Design review of a minibinder against a Bacillales ABC transporter

The target was an ABC transporter from Bacillales, possibly a single domain of it.

Target sequence: MIKTDKSLLDIYFDWEDKLDNDEWYFSNSFESITKDMSSEEAFNYIPNVIEMLFKLDDDFLIWETLYFLIELYNIANTTQIHPFLERNWSLLKIHIKKYDDSYATPFKELKRHLRITESTADSTKRVR

Starting binder sequence: SEEEREEYLKGLKEAQYKSKERHQYYEKLLEELNAPEEAFEKVEEVNKKMNELFKKIENGDLEALENAGEVFDDLFEKLYDIYIEAR

All structures and binding outcomes here were predicted by computation, and none was measured.

The first variant made Lys18→Ile + Glu21→Asp in helix 1 of the starting binder, the initial template. Lys18 had rested against target Phe60 and Trp63, and Glu21 had sat near the like-charged target Glu64. Predicted affinity worsened sharply. The binder could not be placed reliably, and the two substitutions' effects could not be separated.

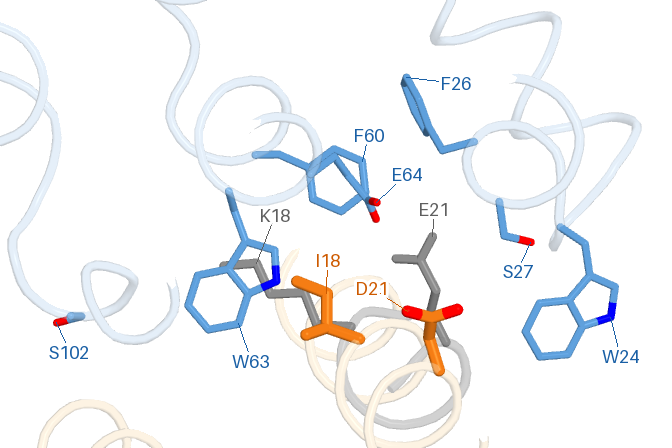
Lys18→Ile + Glu21→Asp near target Trp24, Phe60, Trp63 and Glu64, with old side chains gray, new ones orange and target residues blue. Each close-up shows one of several predicted models, with close polar atoms joined by dashes; some don't hold up in repeat predictions, and the text doesn't count them.

Lys10→His + Asp81→Trp replaced residues in helices 1 and 3 that formed salt bridges with target Glu16 and Arg112, respectively. For this variant, the computed strength of binding shrank. No dependable binding arrangement emerged, plausibly because one or both charge pairs helped position the binder.

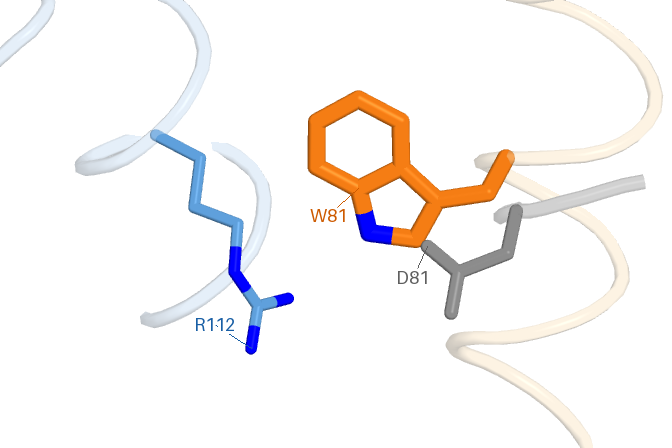
Asp81→Trp beside target Arg112.

Glu77→Thr changed a helix 3 residue that lay against target Lys108 and paired with its charge. The variant was predicted to perform on par with the template and was not kept. Thr77 only grazed target Thr105, Lys108 and Arg112, while binder Glu21 gained a hydrogen bond to the backbone of target Ser27. The lost bridge was apparently dispensable or compensated.

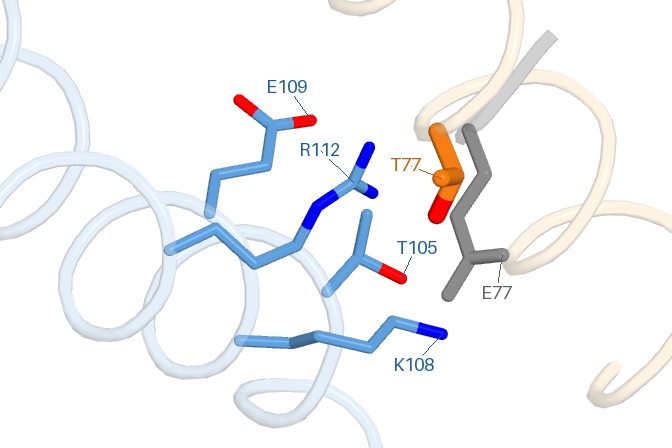
Glu77→Thr with target Thr105, Lys108, Glu109 and Arg112.

Gly69→Pro + Phe76→Tyr altered helix 3, where Gly69 had no lasting target contact and Phe76 merely brushed target Trp63, Thr105 and Glu109. This variant was predicted to bind far better and became the template. Pro69 made no lasting contact either, but Tyr76 settled against target Trp63 and Thr105. Binder Tyr25 gained packing with target Glu71, and binder Asp73 a salt bridge with target Lys108. A hydroxyl-bearing ring may suit this partly polar patch, although this variant alone could not apportion the credit.

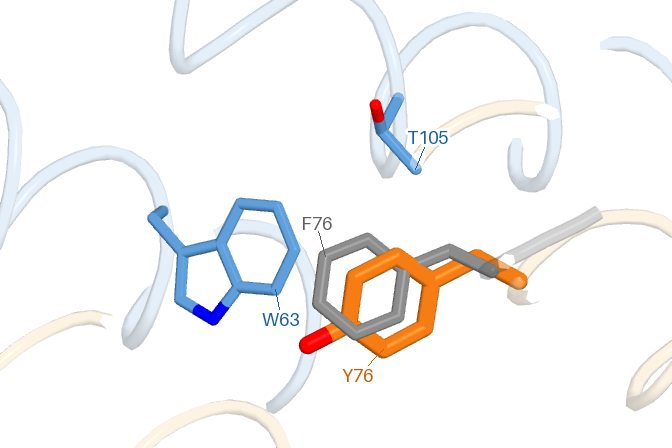
Phe76→Tyr with target Trp63 and Thr105.

Glu14→Tyr + Lys18→Arg changed two helix 1 residues that touched target Phe60, with Lys18 also reaching target Trp63. In the model, the pair left the binder about as good at binding as before, and the template stood. Tyr14 contacted target Trp15, Leu19 and Phe60 and hydrogen-bonded to target Asp20, while Arg18 kept the lysine's partners. The binder shifted, however: its Tyr17 left target Phe60, and its Lys28 and Glu77 lost bridges to target Glu31 and Lys108. Gains and losses may have cancelled.

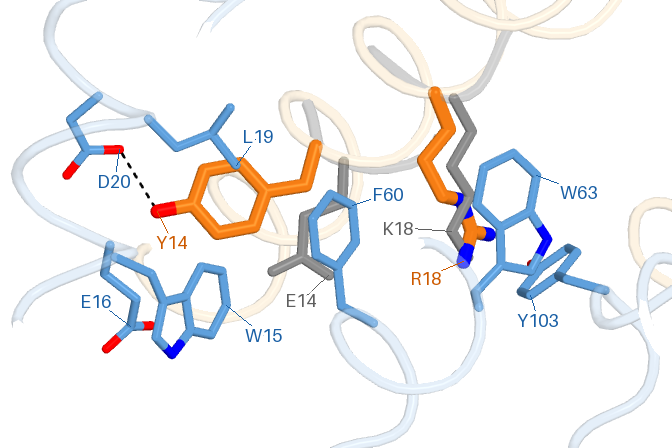
Glu14→Tyr + Lys18→Arg among target Trp15, Leu19, Asp20, Phe60 and Trp63.

Gln24→Tyr + Tyr76→Leu replaced a helix 1 glutamine lying against target Trp24 and the tyrosine on target Trp63 and Thr105. Modelled affinity fell steeply. Tyr24 still met target Trp24, but Leu76 retained only target Thr105, and binder Lys10 and Asp73 lost their salt bridges. Leucine probably could not span the patch, though Tyr24 may have shared the blame.

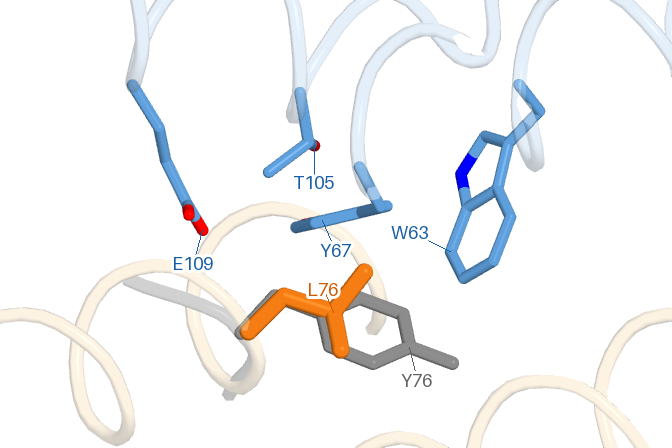
Tyr76→Leu with target Trp63, Tyr67, Thr105 and Glu109.

Tyr25→Trp enlarged a helix 1 residue that leaned on target Glu71 and hydrogen-bonded to target Asn74. The expected strength of binding declined. Trp25 contacted target Tyr67 and Ile70 and hydrogen-bonded to target Glu71 instead, while binder Glu77 lost its bridge to target Lys108. The added hydrophobic contact apparently did not repay the polar contacts given up.

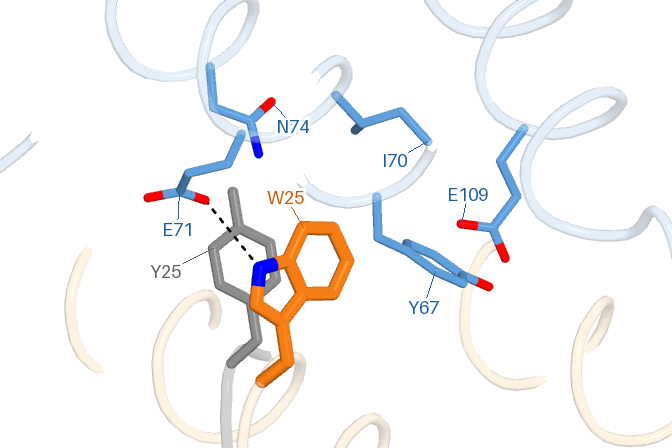
Tyr25→Trp with target Tyr67, Ile70, Glu71 and Asn74.

Glu14→Tyr was next made alone, replacing the glutamate beside target Phe60. Against the target, this variant was predicted to outperform the template, and it was carried forward. Tyr14 again nestled against target Trp15, Leu19 and Phe60 and hydrogen-bonded to target Asp20. Binder Glu21 gained contact with target Trp24, although binder Tyr17 left target Phe60 and binder Lys28 lost its bridge. Tyrosine likely suited this hydrophobic patch with an acidic rim better than a carboxylate did. By comparison, Arg18 seemed to have masked the benefit in the earlier pair.

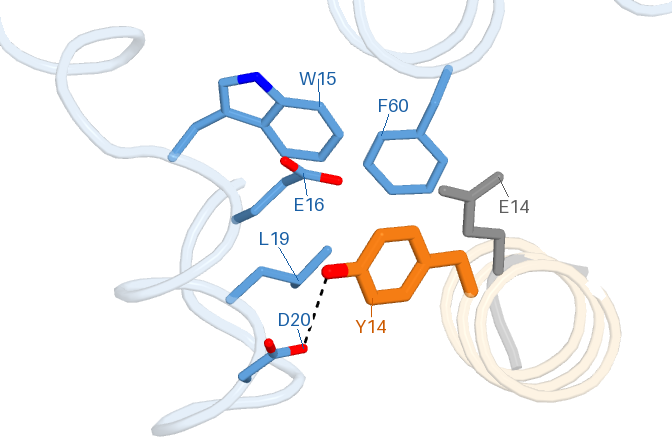
Glu14→Tyr with target Trp15, Glu16, Leu19, Asp20 and Phe60.

Tyr76→Phe removed the hydroxyl from the ring contacting target Trp63 and Thr105. The prediction was that this variant bound far worse. Phe76 kept both partners, so its own contacts did not explain the drop. Elsewhere, binder Tyr14 switched its hydrogen bond from target Asp20 to Glu16, binder Glu21 left target Trp24, and binder Arg22 reached target Trp63. The hydroxyl may have influenced how the whole binder sat, and the reversal pointed to Tyr76 as a major source of the gain made alongside Pro69.

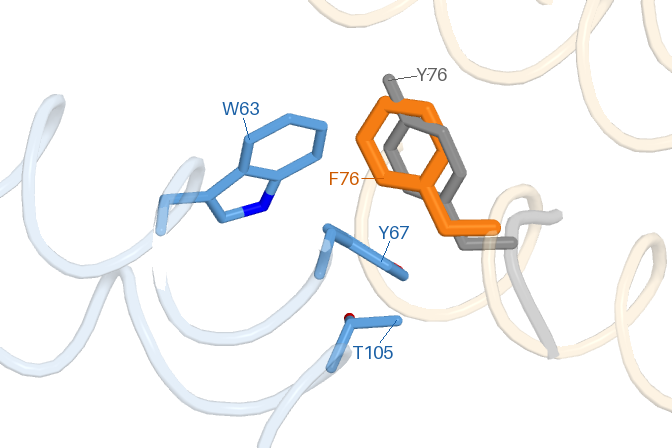
Tyr76→Phe with target Trp63, Tyr67 and Thr105.

Glu21→Arg + Glu32→Lys reversed two charges in helix 1. Glu21 had touched target Trp24 near target Glu64, whereas Glu32 had no regular partner. In the model, the pair left the binder much worse at binding, with no trustworthy placement. Arginine might have been expected to complement target Glu64, but its bulk may not have fitted, and an effect of Lys32 could not be excluded.

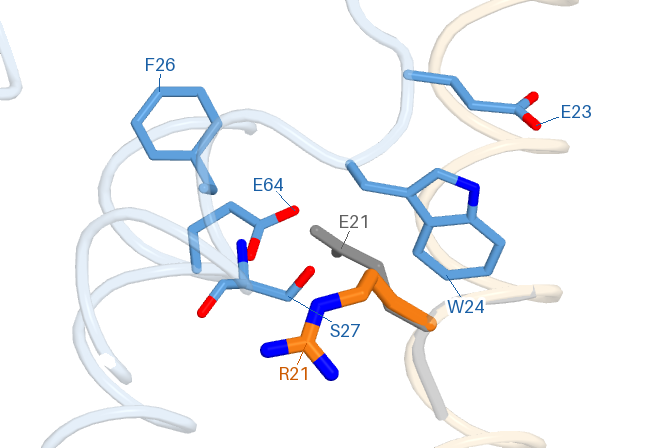
Glu21→Arg, overlaid on the template's pose, near target Glu23, Trp24, Ser27 and Glu64.

Asn67→Lys added a charge at a helix 3 position with no persistent target contact. Predicted affinity was roughly maintained, and the substitution was not adopted. Lys67 likewise found no stable partner, which probably explained the indifference.

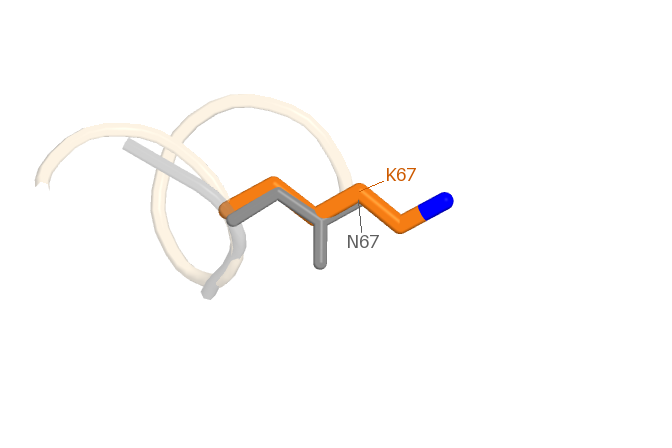
Asn67→Lys, with no target residue close enough to be drawn.

Lys10→Leu replaced the lysine bridging to target Glu16. The computed strength of binding shrank drastically, and the complex could not be modelled with confidence. Leucine cannot pair with a carboxylate, so this result, like the earlier variant containing His10, suggested that a positive charge here helped anchor helix 1.

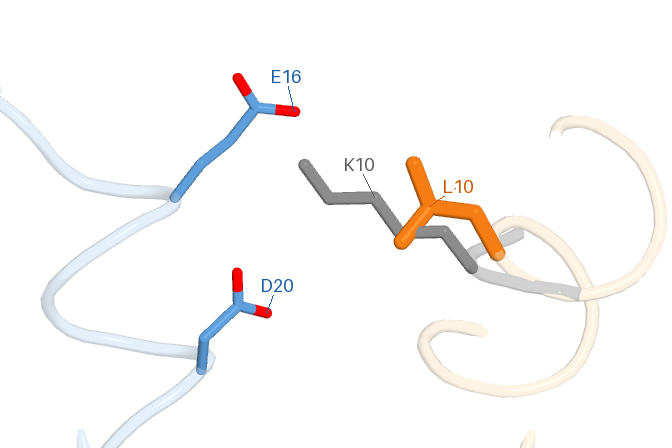
Lys10→Leu, overlaid on the template's pose, near target Glu16 and Asp20.

Gln24→Tyr + Tyr80→Asn changed the glutamine on target Trp24 and a helix 3 ring lying across target Glu109 and Arg112. The variant performed far below the template in the prediction. Tyr24 kept the glutamine's contact, while Asn80 touched target Glu109 and hydrogen-bonded to target Arg112. Binder Tyr76 and Glu21 left target Trp63 and Trp24, respectively, and binder Tyr14 again traded target Asp20 for Glu16. Losing the broad ring may have loosened helix 3, but Tyr24 was never tested alone.

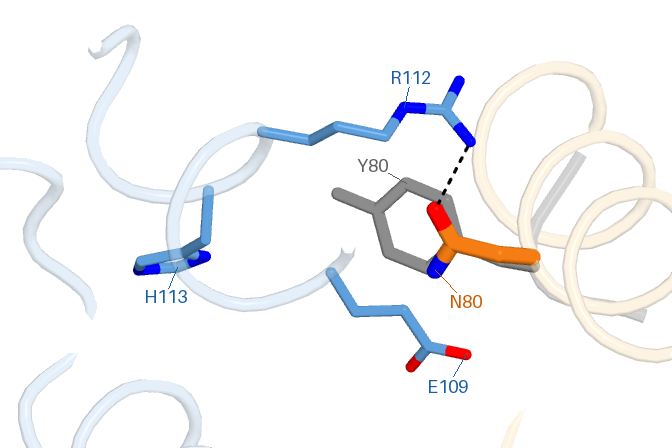
Tyr80→Asn with target Glu109, Arg112 and His113.

Lys18→Arg + Tyr80→Phe altered the lysine on target Phe60 and Trp63 and the tyrosine on target Glu109 and Arg112. This variant was expected to bind worse. Both new residues kept those partners, while binder Glu21 moved from target Trp24 to Ser27 and binder Arg22 reached target Trp63. The contacts offered no clear cause. Arg18 had seemed unfavorable before, but the missing hydroxyl could also have mattered.

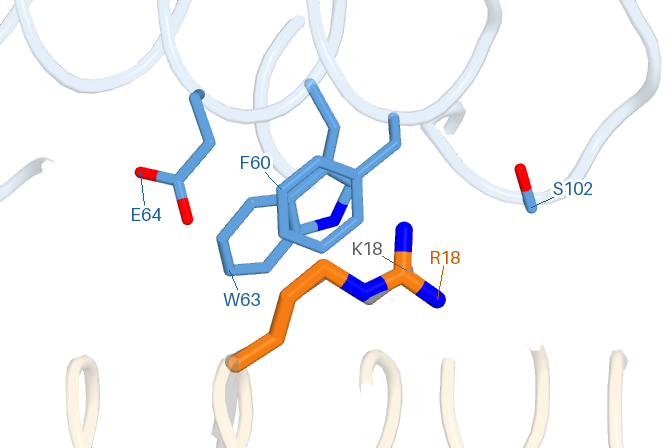
Lys18→Arg with target Phe60, Trp63, Glu64 and Ser102.

Lys20→Glu reversed a helix 1 charge that paired with target Glu23, on a side chain running along target Trp24. In the model, this left the binder far poorer at binding. No credible docking remained, most likely because an attraction to target Glu23 had become a repulsion.

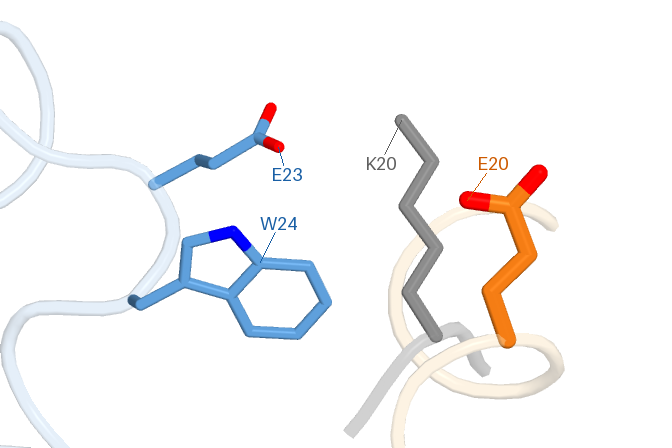
Lys20→Glu with target Glu23 and Trp24.

Arg22→Lys changed a helix 1 residue resting on target Tyr67. Predicted affinity worsened greatly. Lys22 touched both target Trp63 and Tyr67, yet binder Tyr14 switched from target Asp20 to Glu16, and binder Glu21 from target Trp24 to Ser27. Since the charge was unchanged, arginine's reach or flat guanidinium group probably mattered.

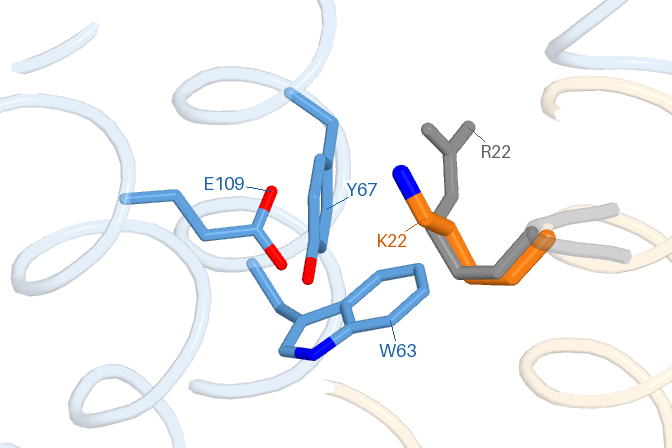
Arg22→Lys with target Trp63, Tyr67 and Glu109.

The best design carried Glu14→Tyr + Gly69→Pro + Phe76→Tyr. It was predicted to bind far better than the starting binder, through a confidently modelled interface.

Final binder sequence: SEEEREEYLKGLKYAQYKSKERHQYYEKLLEELNAPEEAFEKVEEVNKKMNELFKKIENGDLEALENAPEVFDDLYEKLYDIYIEAR

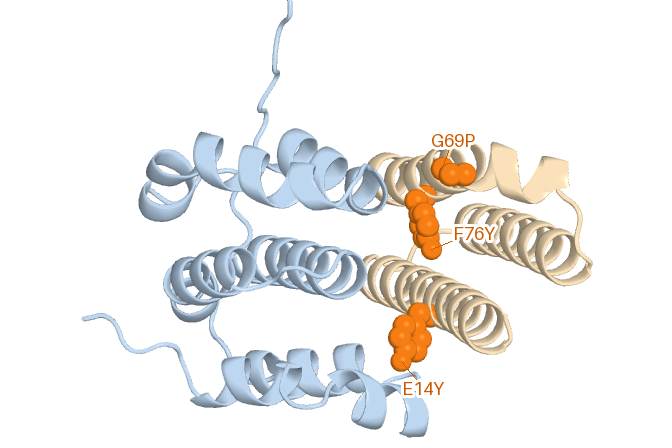
The final complex, with the target pale blue, the binder pale orange and the side chains that differ from the start as orange spheres.

Overall, the predictions favored tyrosines on the target's mixed aromatic and polar patches, flanked by complementary charges. The clearest preferences were binder Tyr76 on target Trp63 and Thr105, binder Tyr14 among target Trp15, Leu19, Asp20 and Phe60, and binder Tyr25 reaching target Asn74. Helix 1 also fared best with Lys10 and Lys20 opposite target Glu16 and Glu23, and with Arg22 on target Tyr67. Keeping binder Lys18, Glu21, Gln24, Tyr80 and Asp81 was supported less directly, through paired substitutions, while binder positions 67 and 77 each tolerated the one change tried. The predictions disfavored removing or reversing the positive charges at 10 and 20, enlarging Tyr25 to tryptophan, and treating Tyr76→Phe or Arg22→Lys as harmless, since both were costly even with their local contacts preserved.